Side-chain swaps in an antibody against arsenate reductase

The target was arsenate reductase from Alphaproteobacteria: MIKIYGIKNCDTMKRAMKYLDSQGVDYIFHDYRKDGVDEDLIRRWVMEYGLDVVLNKKGTTWRKLPESVKGSLDTQGAIKLLCENEAMIKRPVFELGDKCIIGFSKNEQNLLEEALLK

The starting antibody Fv had heavy (H:) and light (L:) chains, each numbered sequentially: VH: QVQLVQSGAEVKKPGASVKVSCKASGYAAEYMIISWVRQAPGQGIEWMGWIGLFSGGTNYAQKVQGRVTMTTDRSTSTAYMDLRSLRSDDTAVYYCARLLREIYGKRNKKLNKDVWGQGTTVTVSS VL: DVVMTQSPLSLPVTLGQPASISCRSSQSLLHSSGITFLNWFQQRPGQSPRRLIYKASNRDSGVPDRFSGSGSGTDFTLKISRVEAEDVGFYYCMQSLQQPYTFGGGTKVEIK

The two are predicted to dock like this:
Amino acid sequence: MIKIYGIKNCDTMKRAMKYLDSQGVDYIFHDYRKDGVDEDLIRRWVMEYGLDVVLNKKGTTWRKLPESVKGSLDTQGAIKLLCENEAMIKRPVFELGDKCIIGFSKNEQNLLEEALLK
Amino acid sequence: QVQLVQSGAEVKKPGASVKVSCKASGYAAEYMIISWVRQAPGQGIEWMGWIGLFSGGTNYAQKVQGRVTMTTDRSTSTAYMDLRSLRSDDTAVYYCARLLREIYGKRNKKLNKDVWGQGTTVTVSS
Amino acid sequence: DVVMTQSPLSLPVTLGQPASISCRSSQSLLHSSGITFLNWFQQRPGQSPRRLIYKASNRDSGVPDRFSGSGSGTDFTLKISRVEAEDVGFYYCMQSLQQPYTFGGGTKVEIK
């Protein structure tokens, strides 16, 4: 069972779920805005994959943060910001048993293809 | 119905290159993961690697890694396998295939069958 | 690489009689998920291969029930309970546990 996390009605999420449908895989969609953001889950992702992987700095939500907030940000503060600002969590996140693929660029698409060959 | 249709037979001299095409059609064709295998005359089957039509990403078997390039044309859902520096022992029938998966995927029974191209005979002779 | 060894290389069979093909892998094909990644393929004369069996013992859709697979770990068997004329051709085991995927050398089934 694959679990995919993100925000409904995002173009990238729609493409990701269409891809999973095309592969005939069973999956559960977790919508951060409807189903909530689990702080323990976000902490696990940050600790295992790194903040730079989990944090979406390319959106307006991150860019609008005061520089004092960005400059003083520690790991726990970053986790809290992610939980409060779901748009700053990279999407999609594919949970494949005990590992995750975070994002849907060409590299992540290829990693997903390799995992689905099993 | 899902199909893989390959380009026609090729006759080449040692040192040349060959490019075999594999056009996917039918359900979810643009999302297929295409494996390439070959079968020399009177020999078994050798897996060469795979290409994802969706990502364009590849994985090559180590034995061929320095001589093979796999590419895609997304607009036609076509995979290509380009084998360079041909030797006489590259003489084989080359197949593209969508192989089935065992861990994931029970949602669509149309994806529970392997799909093979018809094969492309490549003959390398001086 | 995982080495796959088939026997026999040639198997002449009388129509209506059983046939048995053996396959041995150089390492266990059991994955941590509990799945055994052993496949059997049929290749009729002049045709592309087709998968018959996956997960060591599961028949693919449309495969006649006279075909059965068994085995675990490193030792596997394909059986045809009553050989029919259309069963002539080559049979290959294949491991899909790890890349590069590897095939056995093949077994030619023919009617004597």
């Amino acid at each position: 069972m694959i679990k995919i996390y993100g925000i409904k009605n995002c173009d990238t999420m729609k493409r990701a779920m269409k891809y999973l449908d095309s592969q005939g895989v069973d999956y559960i969609f977790h919508d951060y805005r409807k189903d909530g953001v689990d702080e323990d889950l976000i902490r696990r992702w940050v600790m295992e994959y790194g903040l730079d992987v989990v944090l979406n700095k390319k959106g307006t939500t991150w860019r609008k943060l005061p520089e004092s907030v960005k400059g003083s940000l520690d790991t726990q503060g970053a986790i809290k910001l992610l939980c409060e600002n779901e748009a700053m969590i990279k999407r999609p996140v594919f949970e494949l048993g005990d590992k995750c693929i975070i994002g849907f660029s060409k590299n992540e698409q290829n990693l997903l293809e390799e995992a689905l060959l099993k | 119905q899902v199909q893989l249709v390959q380009s026609g037979a090729e006759v080449k001299k040692p040192g040349a290159s060959v490019k075999v095409s594999c056009k996917a059609s039918g359900y979810a064709a643009e999302y297929m993961i295409i494996s390439w295998v070959r079968q020399a005359p009177g020999q078994g089957i050798e897996w060469m690697g795979w290409i994802g039509l969706f990502s364009g990403g590849t994985n090559y078997a180590q034995k061929v890694q320095g001589r093979v390039t796999m590419t895609t044309d997304r607009s036609t859902s076509t995979a290509y396998m380009d084998l360079r520096s041909l030797r006489s022992d590259d003489t084989a029938v080359y197949y593209c295939a969508r192989l089935l998966r065992e861990i994931y995927g029970k949602r669509n029974k149309k994806l529970n069958k392997d799909v093979w191209g018809q094969g492309t005979t490549v003959t390398v002779s001086s | 690489d995982v080495v796959m060894t088939q026997s026999p290389l040639s198997l002449p069979v009388t129509l209506g009689q059983p046939a048995s093909i053996s396959c041995r892998s150089s390492q266990s094909l059991l994955h941590s998920s509990g799945i055994t990644f052993l496949n059997w393929f049929q290749q009729r004369p002049g045709q592309s291969p087709r998968r018959l069996i996956y997960k060591a013992s599961n028949r693919d859709s449309g495969v006649p029930d006279r075909f059965s697979g068994s085995g675990s770990g490193t030792d596997f068997t394909l059986k045809i309970s009553r050989v029919e004329a259309e069963d002539v051709g080559f049979y290959y085991c294949m491991q899909s546990l790890q890349q590069p995927y590897t095939f056995g050398g093949g077994t030619k089934v023919e009617i004597k």

All structures and binding effects described here were computed, not measured.

Trial 1 made two heavy-chain swaps, Y to K at position 31 and E to D at position 102. Predicted affinity increased over the starting design. In CDR-H1, H:K31 kept the tyrosine's contact with target Y19 and its backbone hydrogen bond to Q23, but gave up K18 and S22. In CDR-H3, H:D102 preserved a backbone bond with target K118. Meanwhile H:Y27 picked up target S22, and H:F54 gained a backbone bond to target E113. Those gains may explain the result, though neither swap was tested alone. Both were carried forward in the reference, the best design so far.

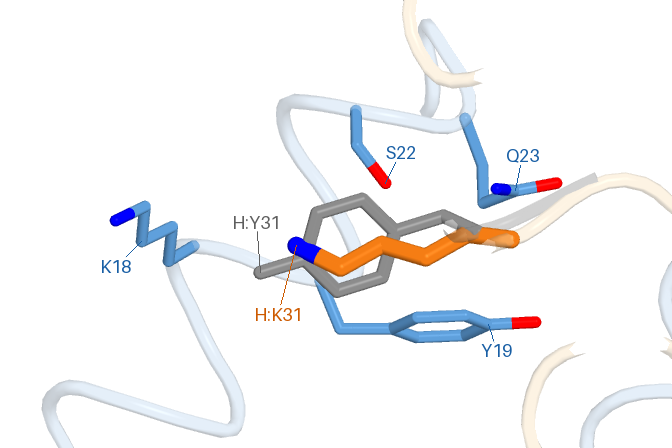
Y to K at H:31, with the old side chain gray, the new one orange, and target K18, Y19, S22 and Q23 blue. Each close-up shows one of several predicted models, with close polar atoms joined by dashes; the text follows the consensus of the predictions, so the two can differ.

Trial 2 swapped I to P at heavy position 103, and predicted affinity decreased. H:I103 had rested against target K118, whereas proline only grazed A115 and L116. H:Y104 gained a backbone bond with target M1, but H:R101 lost its hold on target Q23 and L116. Proline's rigid ring may have reshaped CDR-H3.

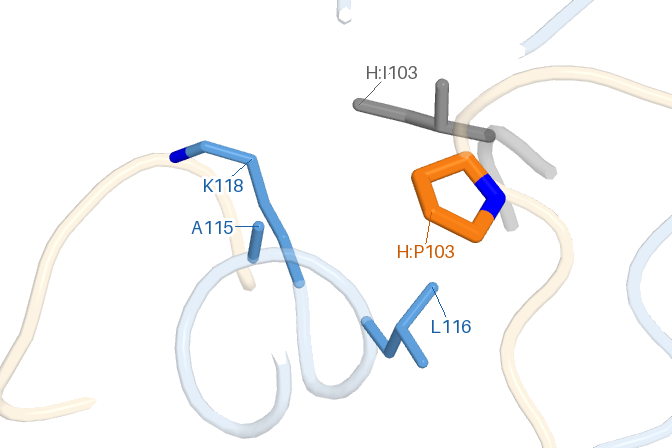
I to P at H:103, with target A115, L116 and K118.

Trial 3 combined I to K at heavy position 33 with I to E at heavy position 103. Predicted affinity decreased sharply. The antibody adopted a different pose: H:I33 had lain against target E113 and L117, but H:K33 merely brushed target C83, and H:E103 found no lasting partner. Putting charges in place of two hydrophobic contacts probably made the original site less favorable.

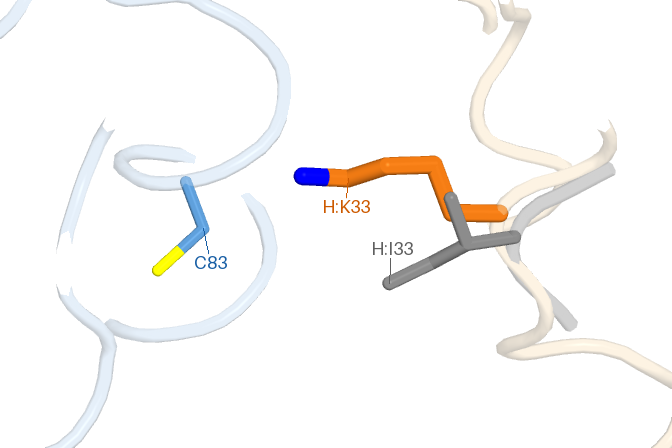
I to K at H:33, with target C83 and the old binder overlaid on the new pose.

Trial 4 swapped Y to H at light position 101, which increased predicted affinity. This CDR-L3 residue sat at the edge of the interface, where tyrosine skimmed target L117 and K118 and histidine skimmed only L117. Elsewhere, H:Y104 gained a hydrogen bond to the backbone of target L96 and L:H31 settled against target K118, while H:R101 lost its packing against target Q23. The smaller ring may have helped indirectly by letting nearby loops adjust. This design became the reference.

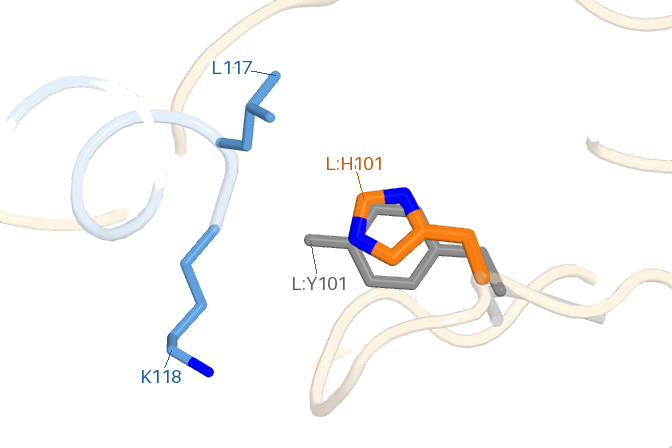
Y to H at L:101, with target L117 and K118.

Trial 5 paired G to D at heavy position 52 with R to K at heavy position 101. The decrease in predicted affinity was large, and the complex could not be modelled reliably. In the reference, H:G52 of CDR-H2 lay near target E113, where aspartate would add bulk and a like charge. H:R101 had hydrogen-bonded to the backbone of target Q23 and G24 and leaned on V25 and L116, an arrangement lysine might not reproduce. Either swap could have been responsible.

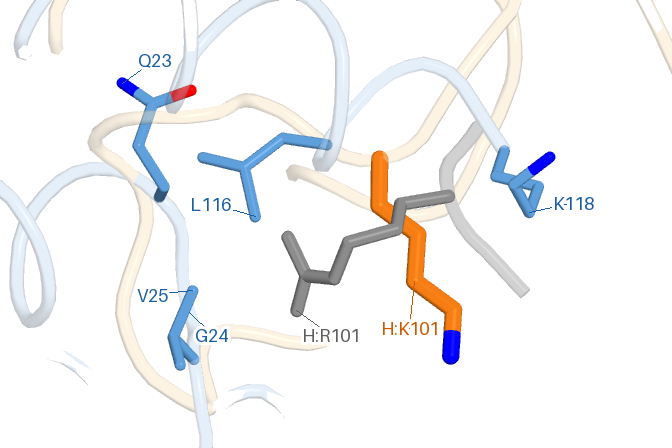
R to K at H:101, overlaid on the reference pose, with target Q23, G24, V25 and L116.

Trial 6 introduced S to K at heavy position 55 and Y to W at heavy position 104. Predicted affinity decreased steeply, with no dependable binding geometry. H:S55 had fitted against target Q109 and N110 while hydrogen-bonding to E113. H:Y104 had touched target I2 and L96 and bonded to the backbones of D26 and L96. The larger replacements may have disturbed either set of contacts.

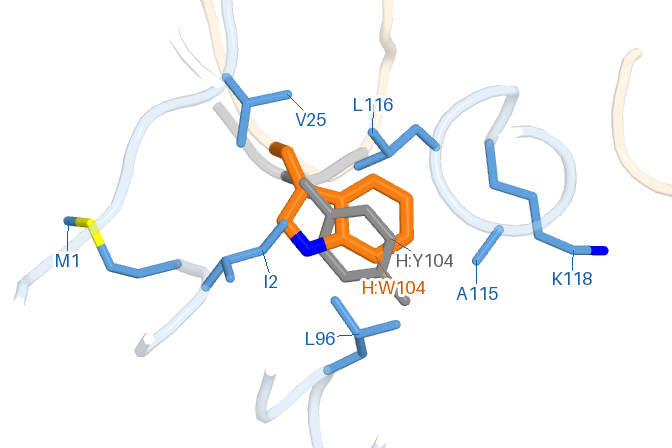
Y to W at H:104, with target residues including M1, I2, V25 and L96.

Trial 7 swapped F to P at heavy position 54 and L to V at light position 30. Together they greatly decreased predicted affinity. H:F54 had nestled among target Y19, F104 and Q109, with a backbone bond to E113. Proline kept only Y19, and neighboring H:S55 lost its contact with target N110 and its backbone bond to E113. Neither residue at L:30 engaged the target steadily, so the likelier cause was proline, which lacks both an aromatic ring and a backbone NH.

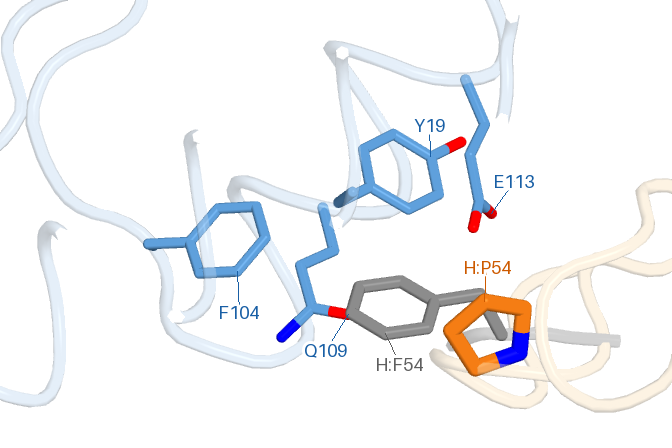
F to P at H:54, with target Y19, F104, Q109 and E113.

In trial 8, Y to L at heavy position 27 and R to Y at heavy position 101 produced a large decrease in predicted affinity. H:L27 no longer reached target S22. H:Y101 traded the arginine's contacts with target Q23, G24, V25 and L116 for a backbone bond with K118. Although H:N59 gained a hydrogen bond to target E114, H:W50 came away from target E113 and L117, and H:K31 approached the like charge of target K18. The disruption appeared to spread well beyond the swapped positions.

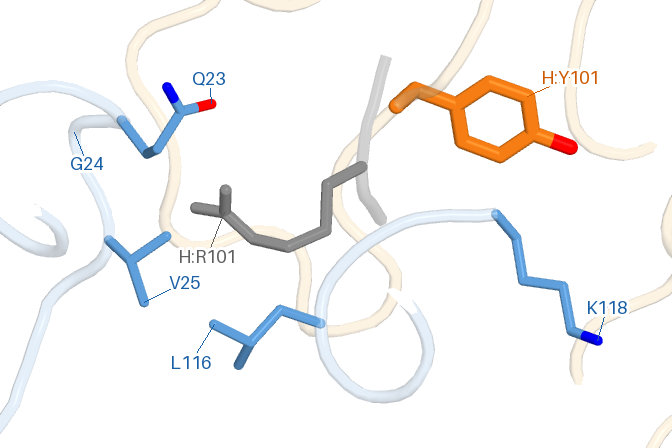
R to Y at H:101, with target Q23, G24, V25, L116 and K118.

Trial 9 replaced two heavy-chain glycines, G to Y at position 57 and G to F at position 105. Predicted affinity decreased greatly, and the antibody's placement became uncertain. H:G57 had made only glancing contact with target N110, as had H:G105 with target M1, G24 and D26. Aromatic rings may have needed more room than these loops offered, or cost them glycine's flexibility.

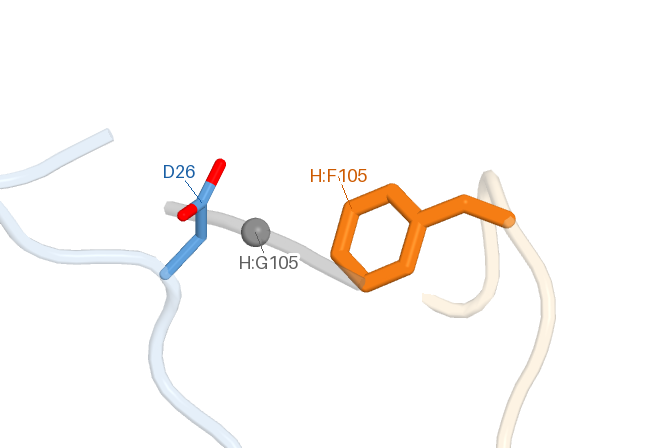
G to F at H:105, overlaid on the reference pose, with target D26.

Trial 10 changed H to Y at light position 31, and predicted affinity decreased. In CDR-L1, tyrosine kept the contact with target K118 and added a hydrogen bond to D98. However, H:Y104 lost its bond to the backbone of target L96, so the local gain may have come at a cost to CDR-H3.

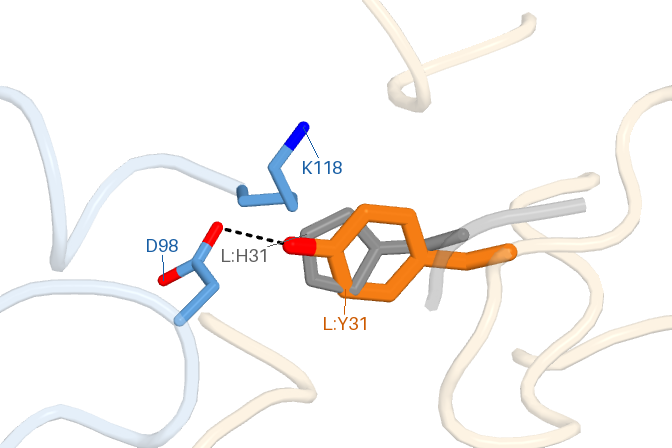
H to Y at L:31, with target D98 and K118.

Trial 11 joined S to Y at heavy position 55 with S to N at light position 32. The result was a decrease in predicted affinity. H:Y55 spread across target Y19, F104, Q109 and E113, and its loop formed new backbone bonds to K106, N110 and E113. But H:F54 lost target F104 and Q109, suggesting that tyrosine displaced a neighbor already suited to that patch, and H:Y27 lost target S22. L:N32, like the serine, scarcely reached target D98.

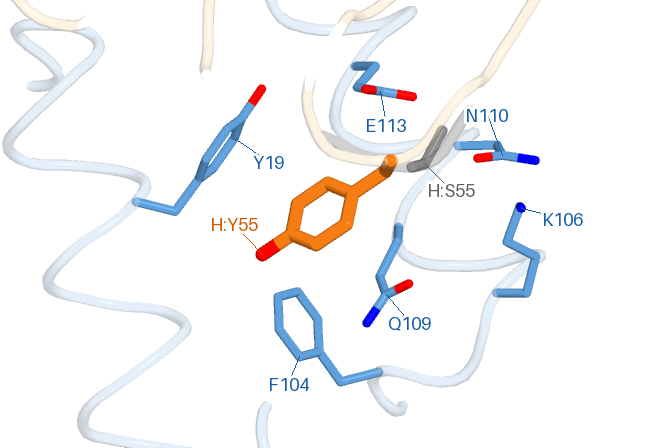
S to Y at H:55, with target Y19, F104, K106, Q109, N110 and E113.

Trial 12, G to A at heavy position 105, decreased predicted affinity. Glycine's faint contacts with target M1, G24 and D26 narrowed to G24 alone, too little change to explain the result. CDR-H3 may favor a backbone shape that glycine adopts more easily.

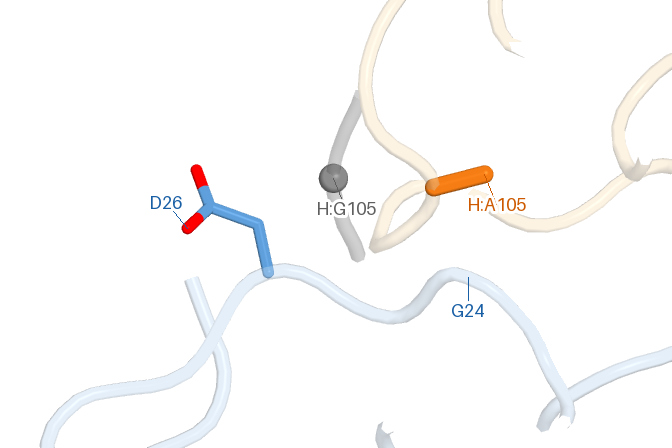
G to A at H:105, with target G24 and D26.

Trial 13 made a reverse swap, K to Y at heavy position 31, alongside G to E at heavy position 105. Predicted affinity decreased sharply. H:Y31 regained target S22 as H:Y27 lost it, and H:F54 lost its backbone bond to target E113. H:E105 took over the backbone bond with target D26 from H:Y104, but placed its negative charge near that aspartate. Repulsion plausibly contributed, though its effect could not be separated from the reversal.

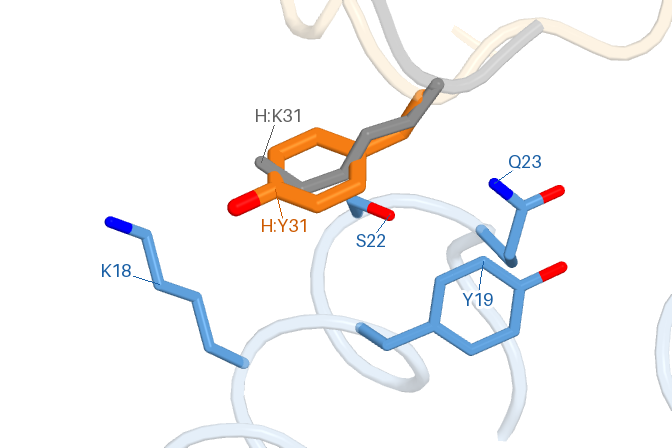
K to Y at H:31, with target K18, Y19, S22 and Q23.

Trial 14 swapped G to K at heavy position 52. A large decrease in predicted affinity followed, and no trustworthy pose emerged. Glycine had sat close to target E113, yet an opposite charge did not help. With the aspartate in trial 5, this pointed to a limit on space or backbone shape more than on charge.

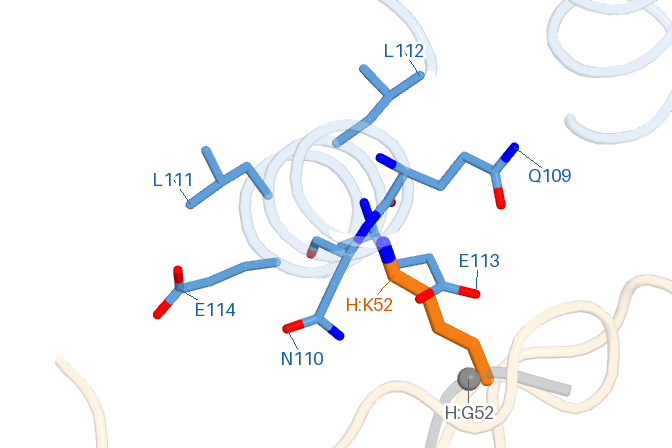
G to K at H:52, overlaid on the reference pose, with target Q109 through E114.

Trial 15 combined F to P at heavy position 54 with L to P at heavy position 111. Predicted affinity decreased steeply, leaving the binding mode unresolved. The swaps removed the ring that had met target Y19, F104 and Q109 and the CDR-H3 leucine that had rested on target Q23. Lost packing and constrained backbones could both have mattered.

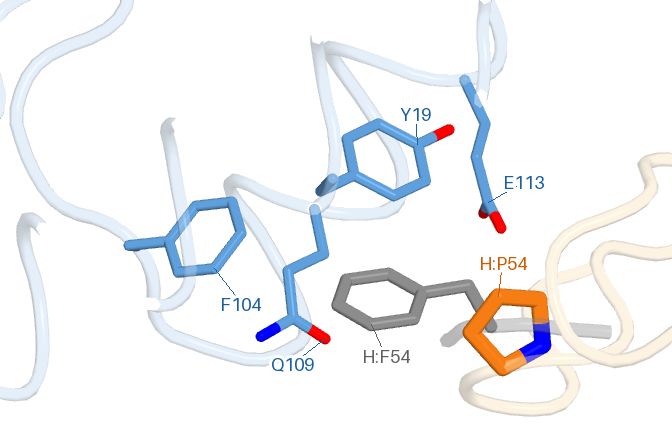
F to P at H:54, overlaid on the reference pose, with target Y19, F104, Q109 and E113.

The best design overall came from trial 4 and carried H:K31, H:D102 and L:H101. Its predicted affinity was far higher than the starting design's, and its interface was modelled with confidence.

Final sequence: VH: QVQLVQSGAEVKKPGASVKVSCKASGYAAEKMIISWVRQAPGQGIEWMGWIGLFSGGTNYAQKVQGRVTMTTDRSTSTAYMDLRSLRSDDTAVYYCARLLRDIYGKRNKKLNKDVWGQGTTVTVSS VL: DVVMTQSPLSLPVTLGQPASISCRSSQSLLHSSGITFLNWFQQRPGQSPRRLIYKASNRDSGVPDRFSGSGSGTDFTLKISRVEAEDVGFYYCMQSLQQPHTFGGGTKVEIK

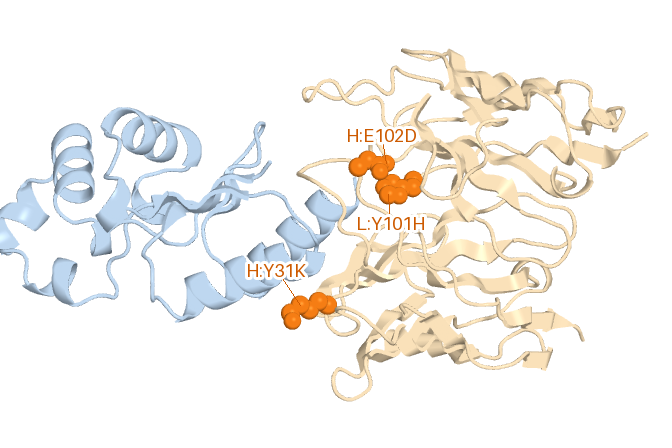
The final complex, with the target pale blue, the binder pale orange, and side chains that differ from the start as orange spheres.

For this target, the predictions favored hydrophobic side chains at H:I33 and H:W50 against the helix bearing target E113 and L117. Beside them, they favored an aromatic H:F54 against target Y19, F104 and Q109, and a small, polar H:S55 bonding to target E113. In CDR-H3, they favored arginine at H:101 to reach the backbone of target Q23 and G24, and tyrosine at H:104 against target I2 and L96. H:I103, L:H31, L:F37 and L:L97 surrounded target K118. Histidine was preferred to tyrosine at both L:31 and L:101, while H:K31 and H:D102 were favored as a pair.

Many of these preferences rested on paired swaps or on modelled contacts alone. Within that limit, the predictions argued against replacing glycine at H:52 or H:105, putting proline into the contact loops, adding charge at hydrophobic contacts, and introducing larger side chains that gain contacts at their neighbors' expense.